Swaps in an antibody Fv against a Streptomyces response regulator

A tryptophan, the only one in the target sequence, sits in a loop at the site this antibody Fv is modelled to cover. The target is a response regulator transcription factor from Streptomyces, or possibly one domain of it. All structures and binding effects here are inferred by computation, not observed in experiments.

Target sequence: MRRTGELTPAERDVLCLLGAGLSNAEIADQLYLSAGTVKAHISRILTRTGCATRVQAAVLAHEAGLLTNRWALP

Starting binder: VH: EVQLVESGGGLVRPGRSLRLSCTVSGFGLSALFMSWVRQAPGKGLEWISFILMKAFGGTKEYAASVKGRFTISRDDSKNIAYLQMNSLKTEDTAVYYCTRLLISMGSGPLQQYIRVWGQGTTVTVSS VL: DIQMTQSPSSLSASVGDRVTITCRTSQDIYNYLAWYQQKPGKAPKLLIFDADTLYTGVPSRFSGSGSGTVFTLTISSLQPEDFAAYYCQQGYGVPITFGQGTRLEIK

In silico complex, binder last:
Amino acid sequence: MRRTGELTPAERDVLCLLGAGLSNAEIADQLYLSAGTVKAHISRILTRTGCATRVQAAVLAHEAGLLTNRWALP
Amino acid sequence: EVQLVESGGGLVRPGRSLRLSCTVSGFGLSALFMSWVRQAPGKGLEWISFILMKAFGGTKEYAASVKGRFTISRDDSKNIAYLQMNSLKTEDTAVYYCTRLLISMGSGPLQQYIRVWGQGTTVTVSS
Amino acid sequence: DIQMTQSPSSLSASVGDRVTITCRTSQDIYNYLAWYQQKPGKAPKLLIFDADTLYTGVPSRFSGSGSGTVFTLTISSLQPEDFAAYYCQQGYGVPITFGQGTRLEIK
């Protein structure tokens, strides 16, 4: 979890959706961001987590337990 | 662009069941959080239920007015979401909208807005 | 549940008028408020989210403001196509709740 502990809330949202298998376009659509903003977030995620590739970041999201988040929605 | 089309509405007697379908096009259903909202004739909007992406456990929640009687589900391979409505009452008479949620998952309280609405399907429950 | 109260319940206005609709909440919802427009016989459409952010394709004559417990939707120069019902919705608490609606009639 230390590799993901320094991420901003926006970066964590992007990493979660990236790990869920969403494309950049789907992530941008879900979060109401531009494609350029999503790309910038992914670049920062790669740097901050020490991942060289998008695939490595997706694996990290699963290993970090980000996709097992359980929360009540309305 | 995501498009949602509801079907399955109709006239039914109290105590009976209906299943509503929501056909999703554009992005695949697997990449969406889905919900149902209804509107009784001449009345306001009432949220009914939501279902998360399967990647997040497929968690379902219900409004108190329908809990135990309605079941939301999704078939991602067919791009169809469903609302199974059992034990229907006259107060369930409404237009039912399939909706796509905009949800933040990164921090703090959840932010929930309805980004896309279907055109609605009418359910009338009367004797 | 978080109660949402809109005012006025209905109003009539002329093309070109400035119109303001108010939404009050029973508790602090920060800026987690959305506005929807619903034309007769049609599904609602998202206009504004996060209290003041225009959704894609919404005309710039629409604006939102407020935080906490009082929010406003403003139409700066009313057009004939703005005849509709308007609903506020809080996205902060469980369950999601809507205001009772405001019917805007064009003279």

Binder residues carry H: for the heavy chain or L: for the light chain, and target residues have no prefix. Numbering is sequential along each chain. The tryptophan, W71, shares the site with Y32, in another loop, and with helices bearing acidic D13 and D29, polar Q30 and a nonpolar patch around L17. Each trial is compared with the parent sequence, the best design up to that point.

Does H:R115→K, in CDR-H3, confer improved recognition of the target? Yes, predicted recognition improves. Lysine keeps arginine's salt bridge with D29 and its hydrogen bond to the D29 backbone, though it no longer packs against that residue. Meanwhile, H:F33 gains contact with W71 and H:L110 loses it. The smaller charged group may fit more easily, but the contacts do not settle the cause. This becomes the parent sequence.

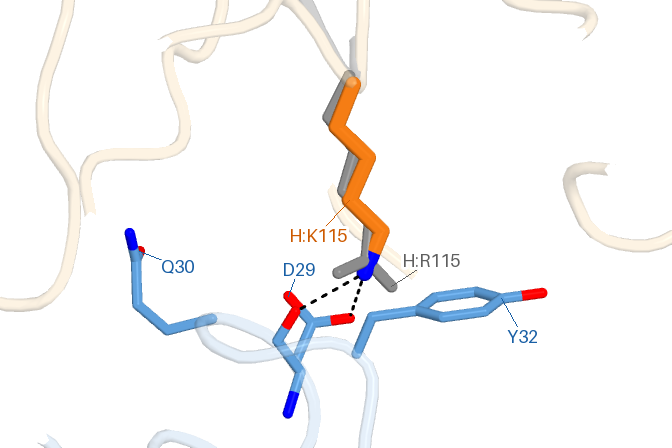
H:R115→K is shown with the old side chain in gray, the new one in orange, and target residues D29, Q30 and Y32 in blue. Only one of the repeated predictions is pictured each time, with dashes for its possible hydrogen bonds; some don't hold up in repeat predictions, and the text doesn't count them.

If H:L102→V were made in CDR-H3, would you call the result a stronger or weaker binder? Neither; it is predicted to be comparable to before. Leucine rests against Q30, whereas the shorter valine only grazes it, and a backbone hydrogen bond forms between H:L102's light-chain counterpart L:L54 and Y32. The lost packing seems either to matter little or to be offset. The parent sequence stays as it is.

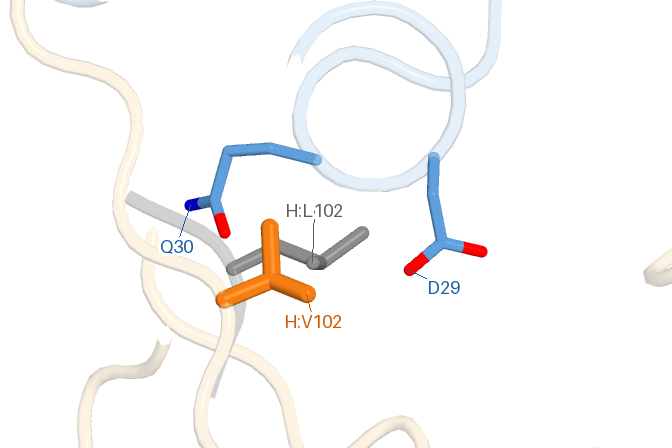
H:L102→V is shown beside target residues D29 and Q30.

How is the thermodynamic favourability of binding affected by H:S104→R + L:Y92→D? It is predicted to go up. In CDR-H3, serine's hydrogen bond to D13 gives way to arginine packing against L31, and H:F27 gains contact with A25. The CDR-L3 position makes no lasting contact as tyrosine or aspartate. Arginine's long hydrocarbon stem may suit a leucine neighbour, but this trial cannot separate the swaps. Both are carried forward.

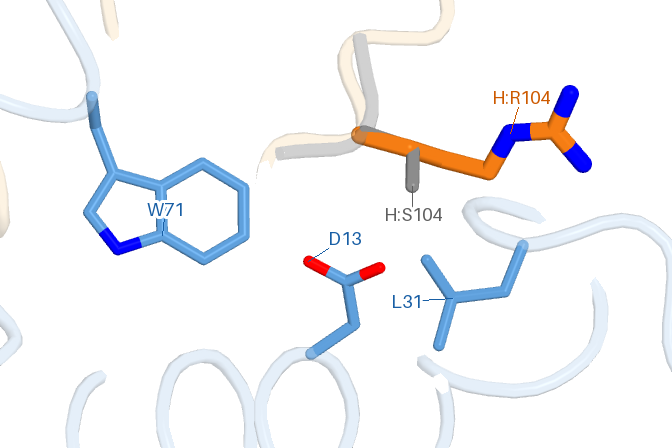
H:S104→R is shown with target residues D13, L31 and W71.

Does H:K115→I improve complementarity at the interface with the target? No, predicted binding is about unchanged. Isoleucine gives up the salt bridge and hydrogen bond to D29 and hardly reaches it. H:L102 gains packing with L31 and H:G106 a backbone hydrogen bond to R12, while H:M105 leaves R70. A charge at this CDR-H3 position therefore seems dispensable, and lysine's earlier advantage may have come from removing arginine. The parent sequence keeps lysine.

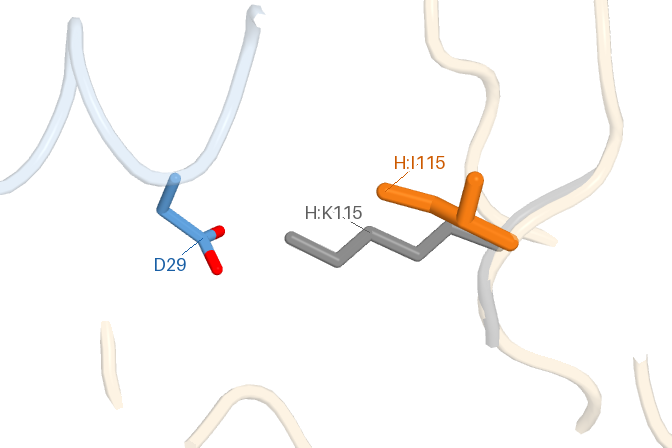
H:K115→I is shown next to target residue D29.

Can you tell me whether H:R100→G + L:Y55→I improves or worsens binding to the target? It worsens predicted binding. The CDR-H3 arginine forms a salt bridge with D29 and a hydrogen bond to Q30, and glycine supplies neither. H:K115 also loses its bond to the D29 backbone. In CDR-L2, isoleucine still lies against Y32. The missing polar contacts are a plausible cause, although the light-chain swap may contribute. Neither is kept.

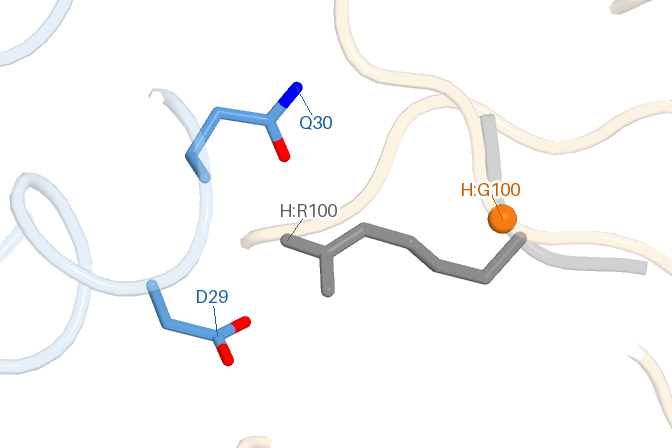
H:R100→G is shown with target residues D29 and Q30.

Imagine a version of this binder that differs from the parent sequence only by H:L101→T + L:Y55→F. How would its affinity compare? Its predicted affinity is lower. The CDR-H3 leucine makes a backbone hydrogen bond to Q30, which fades to a marginal contact with threonine, perhaps because branching near the backbone shifts the loop. In CDR-L2, phenylalanine preserves the packing with Y32 but lacks tyrosine's hydroxyl. Either swap could be responsible, and both are dropped.

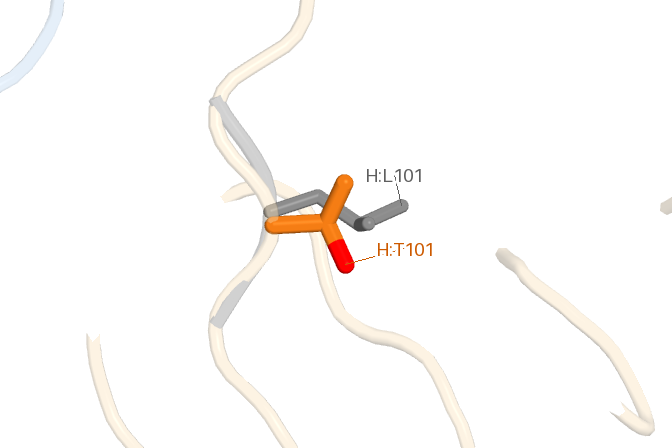
H:L101→T is shown with no target residue near enough to be drawn.

Does H:G106→A, in CDR-H3, confer improved recognition of the target? No, predicted recognition worsens. Alanine keeps the backbone hydrogen bond to D13 and adds packing against P9. Elsewhere, H:I103 gains a backbone bond to Q30 and H:F27 loses touch with A25. These contacts do not readily explain the decline; the loop may prefer a shape that glycine adopts more easily. Glycine stays.

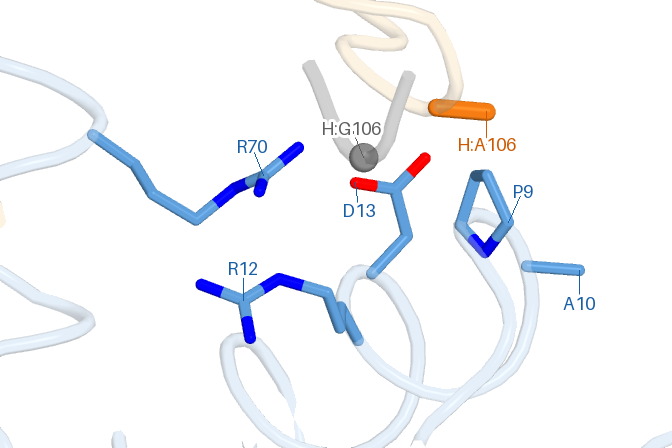
H:G106→A is shown among target residues P9, A10, R12, D13 and R70.

If H:F27→K + H:I103→V were made, would you call the result a stronger or weaker binder? Stronger, by prediction. In CDR-H1, phenylalanine lies against A25, E26 and D29, whereas lysine packs against D29 and forms a salt bridge with it. A positive side chain plausibly suits this acidic stretch better than a nonpolar ring. In CDR-H3, valine loses isoleucine's contact with W71 and only brushes Q30 and L31. H:F33 also gains packing with L17, and H:R104 with D13. The credit cannot be divided here, and both swaps enter the parent sequence.

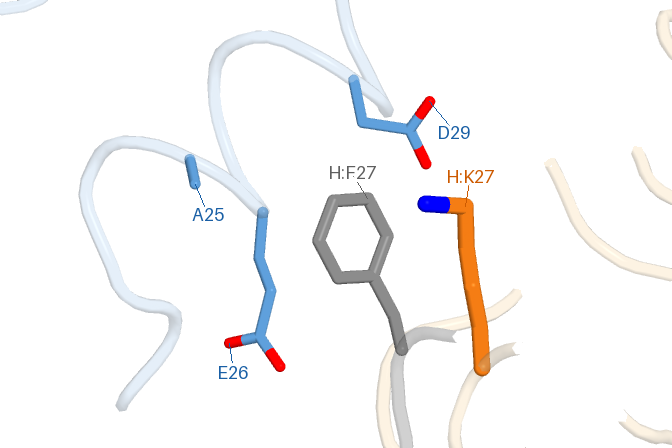
H:F27→K is shown beside target residues A25, E26 and D29.

How is the thermodynamic favourability of binding affected by H:L110→F + L:F49→L? It is computed to go down. The CDR-H3 position still contacts W71, and the light-chain framework position still contacts Y32, so the partners alone do not explain the loss. The larger ring may fit W71 less well, or Y32 may prefer an aromatic neighbour to leucine. The parent sequence is unchanged.

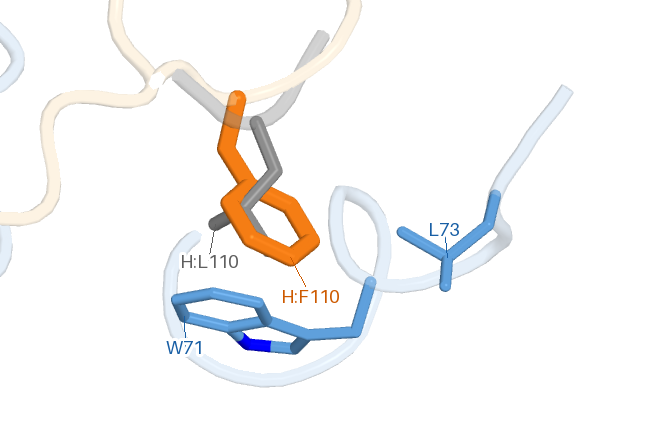
H:L110→F is shown with target residues W71 and L73.

Does H:F33→L + L:F49→L improve complementarity at the interface? No, predicted binding worsens greatly. The CDR-H1 phenylalanine spans L17 and Q30, but leucine reaches only Q30. Packing is also lost between H:K27 and D29, H:R104 and D13, and H:M105 and C16. The light-chain leucine still meets Y32. That same swap accompanies a smaller decline in the previous trial, which suggests, without isolating it, that the H:F33 ring matters. Both swaps are discarded.

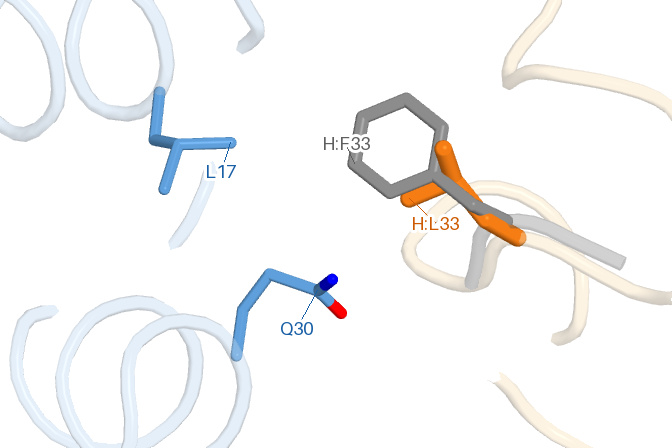
H:F33→L is shown beside target residues L17 and Q30.

Can you tell me whether H:F33→R + L:L54→M improves or worsens binding? It is predicted to worsen it by a large margin. In the parent sequence, H:F33 sits against L17 and Q30, while L:L54, in CDR-L2, only skims Y32. The variant cannot be placed reliably on the target, so its contacts are unknown. A charge beside nonpolar L17 could be costly, though methionine may play a part. Neither swap is retained.

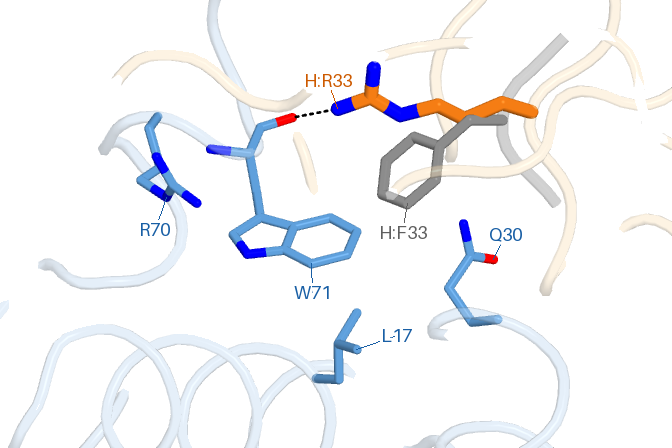
H:F33→R is shown with target residues L17, Q30, R70 and W71.

Imagine a version that differs from the parent sequence only by H:A55→Y, in CDR-H2. How would its affinity compare? Lower affinity is expected. Alanine and tyrosine both rest on A20, and the ring finds no new partner. The contacts show no clear cause, but there may be comfortable room here only for a small side chain. Alanine remains.

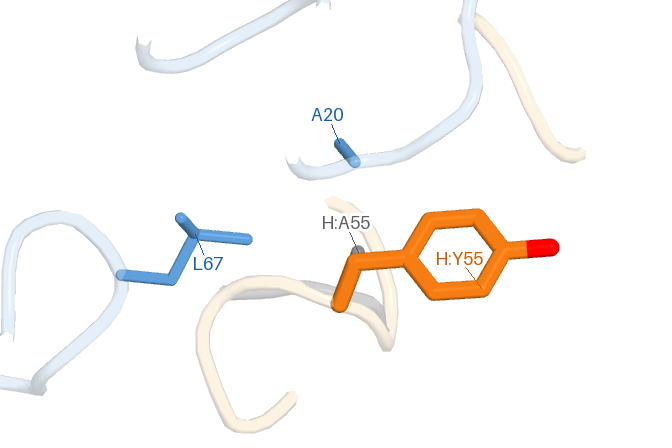
H:A55→Y is shown near target residues A20 and L67.

Does H:F56→V + L:F49→W confer improved recognition of the target? No, modelled recognition worsens. The CDR-H2 phenylalanine covers the nonpolar patch of C16, L17, A20 and L67. Valine contacts W71 instead, and H:F33 also loses L17. The framework tryptophan keeps the contact with Y32. Uncovering the patch is a likely cost, although tryptophan's bulk may add to it. The pair is not carried forward.

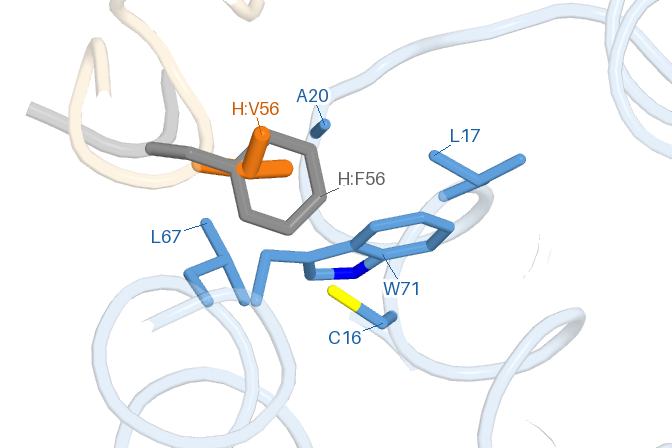
H:F56→V is shown among target residues C16, L17, A20, L67 and W71.

If H:L102→R + H:G108→D were made in CDR-H3, would you call the result a stronger or weaker binder? Much weaker, according to the prediction. Arginine, like leucine, makes only glancing contact around Q30 and Y32, and aspartate loses glycine's faint contact with W71. H:R104 even gains a salt bridge with D13, so the contacts do not account for so large a fall. Partly burying a charge or losing glycine's flexibility might. The parent sequence stands.

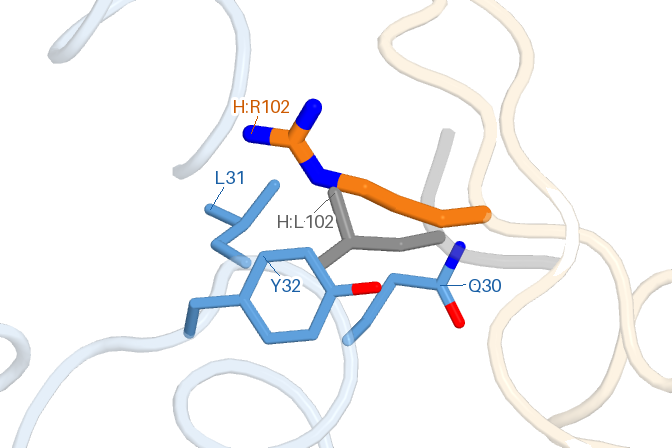
H:L102→R is shown with target residues Q30, L31 and Y32.

How is the thermodynamic favourability of binding affected by H:V103→I + L:D92→Y? It is predicted to be essentially unaffected. Either CDR-H3 side chain only brushes Q30 and L31, and neither CDR-L3 side chain holds a contact. Both swaps restore starting residues, which suggests that their earlier partners, H:F27→K and H:S104→R, supply those gains, unless the reversals cancel each other. The parent sequence is kept.

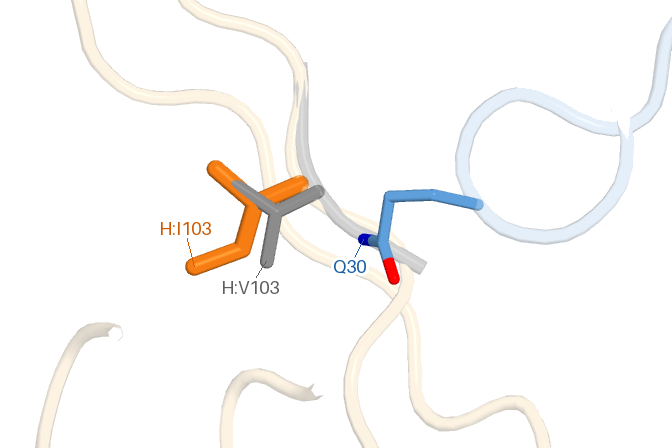
H:V103→I is shown beside target residue Q30.

The best design overall comes from the eighth trial and carries H:F27→K + H:I103→V + H:S104→R + H:R115→K + L:Y92→D. It is predicted to bind far better than the starting binder, and its interface is modelled with confidence.

Final binder: VH: EVQLVESGGGLVRPGRSLRLSCTVSGKGLSALFMSWVRQAPGKGLEWISFILMKAFGGTKEYAASVKGRFTISRDDSKNIAYLQMNSLKTEDTAVYYCTRLLVRMGSGPLQQYIKVWGQGTTVTVSS VL: DIQMTQSPSSLSASVGDRVTITCRTSQDIYNYLAWYQQKPGKAPKLLIFDADTLYTGVPSRFSGSGSGTVFTLTISSLQPEDFAAYYCQQGDGVPITFGQGTRLEIK

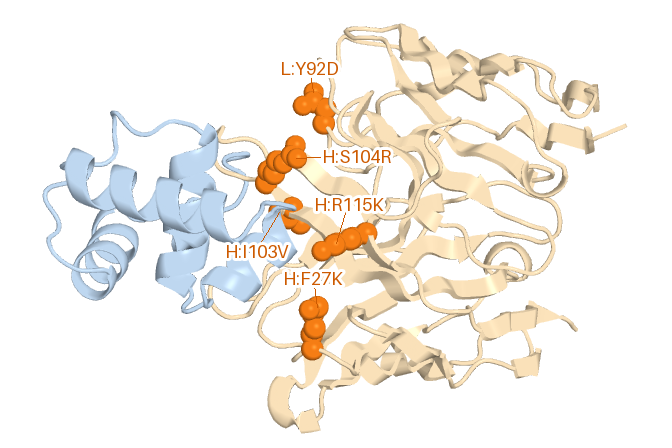
The whole final complex is shown with the target in pale blue, the binder in pale orange, and side chains that differ from the start as orange spheres.

The predictions favour aromatic rings over the nonpolar patch, with H:F33 against L17 and Q30 and H:F56 against C16, L17, A20 and L67, next to a small H:A55. They also favour positive side chains facing D29, namely H:K27 and H:R100, the latter bonding to Q30 as well. At H:115, lysine is preferred to arginine, but isoleucine serves about equally.

Elsewhere in CDR-H3, the favoured design keeps the backbone hydrogen bonds from H:L101 to Q30 and from H:M105 and H:G106 to D13, with a long arginine at H:104 and leucine at H:110 against W71. Aromatic L:F49 and L:Y55 pack against Y32, and L:T56 hydrogen-bonds to it.

The clearest things to avoid, each tested alone, are a bulky ring at H:55 and alanine in place of H:G106. Paired swaps also argue, with less certainty about each position, against shrinking or charging H:F33, shrinking H:F56, removing the H:R100 side chain, replacing the light-chain rings beside Y32, or introducing charges at H:102 and H:108 together.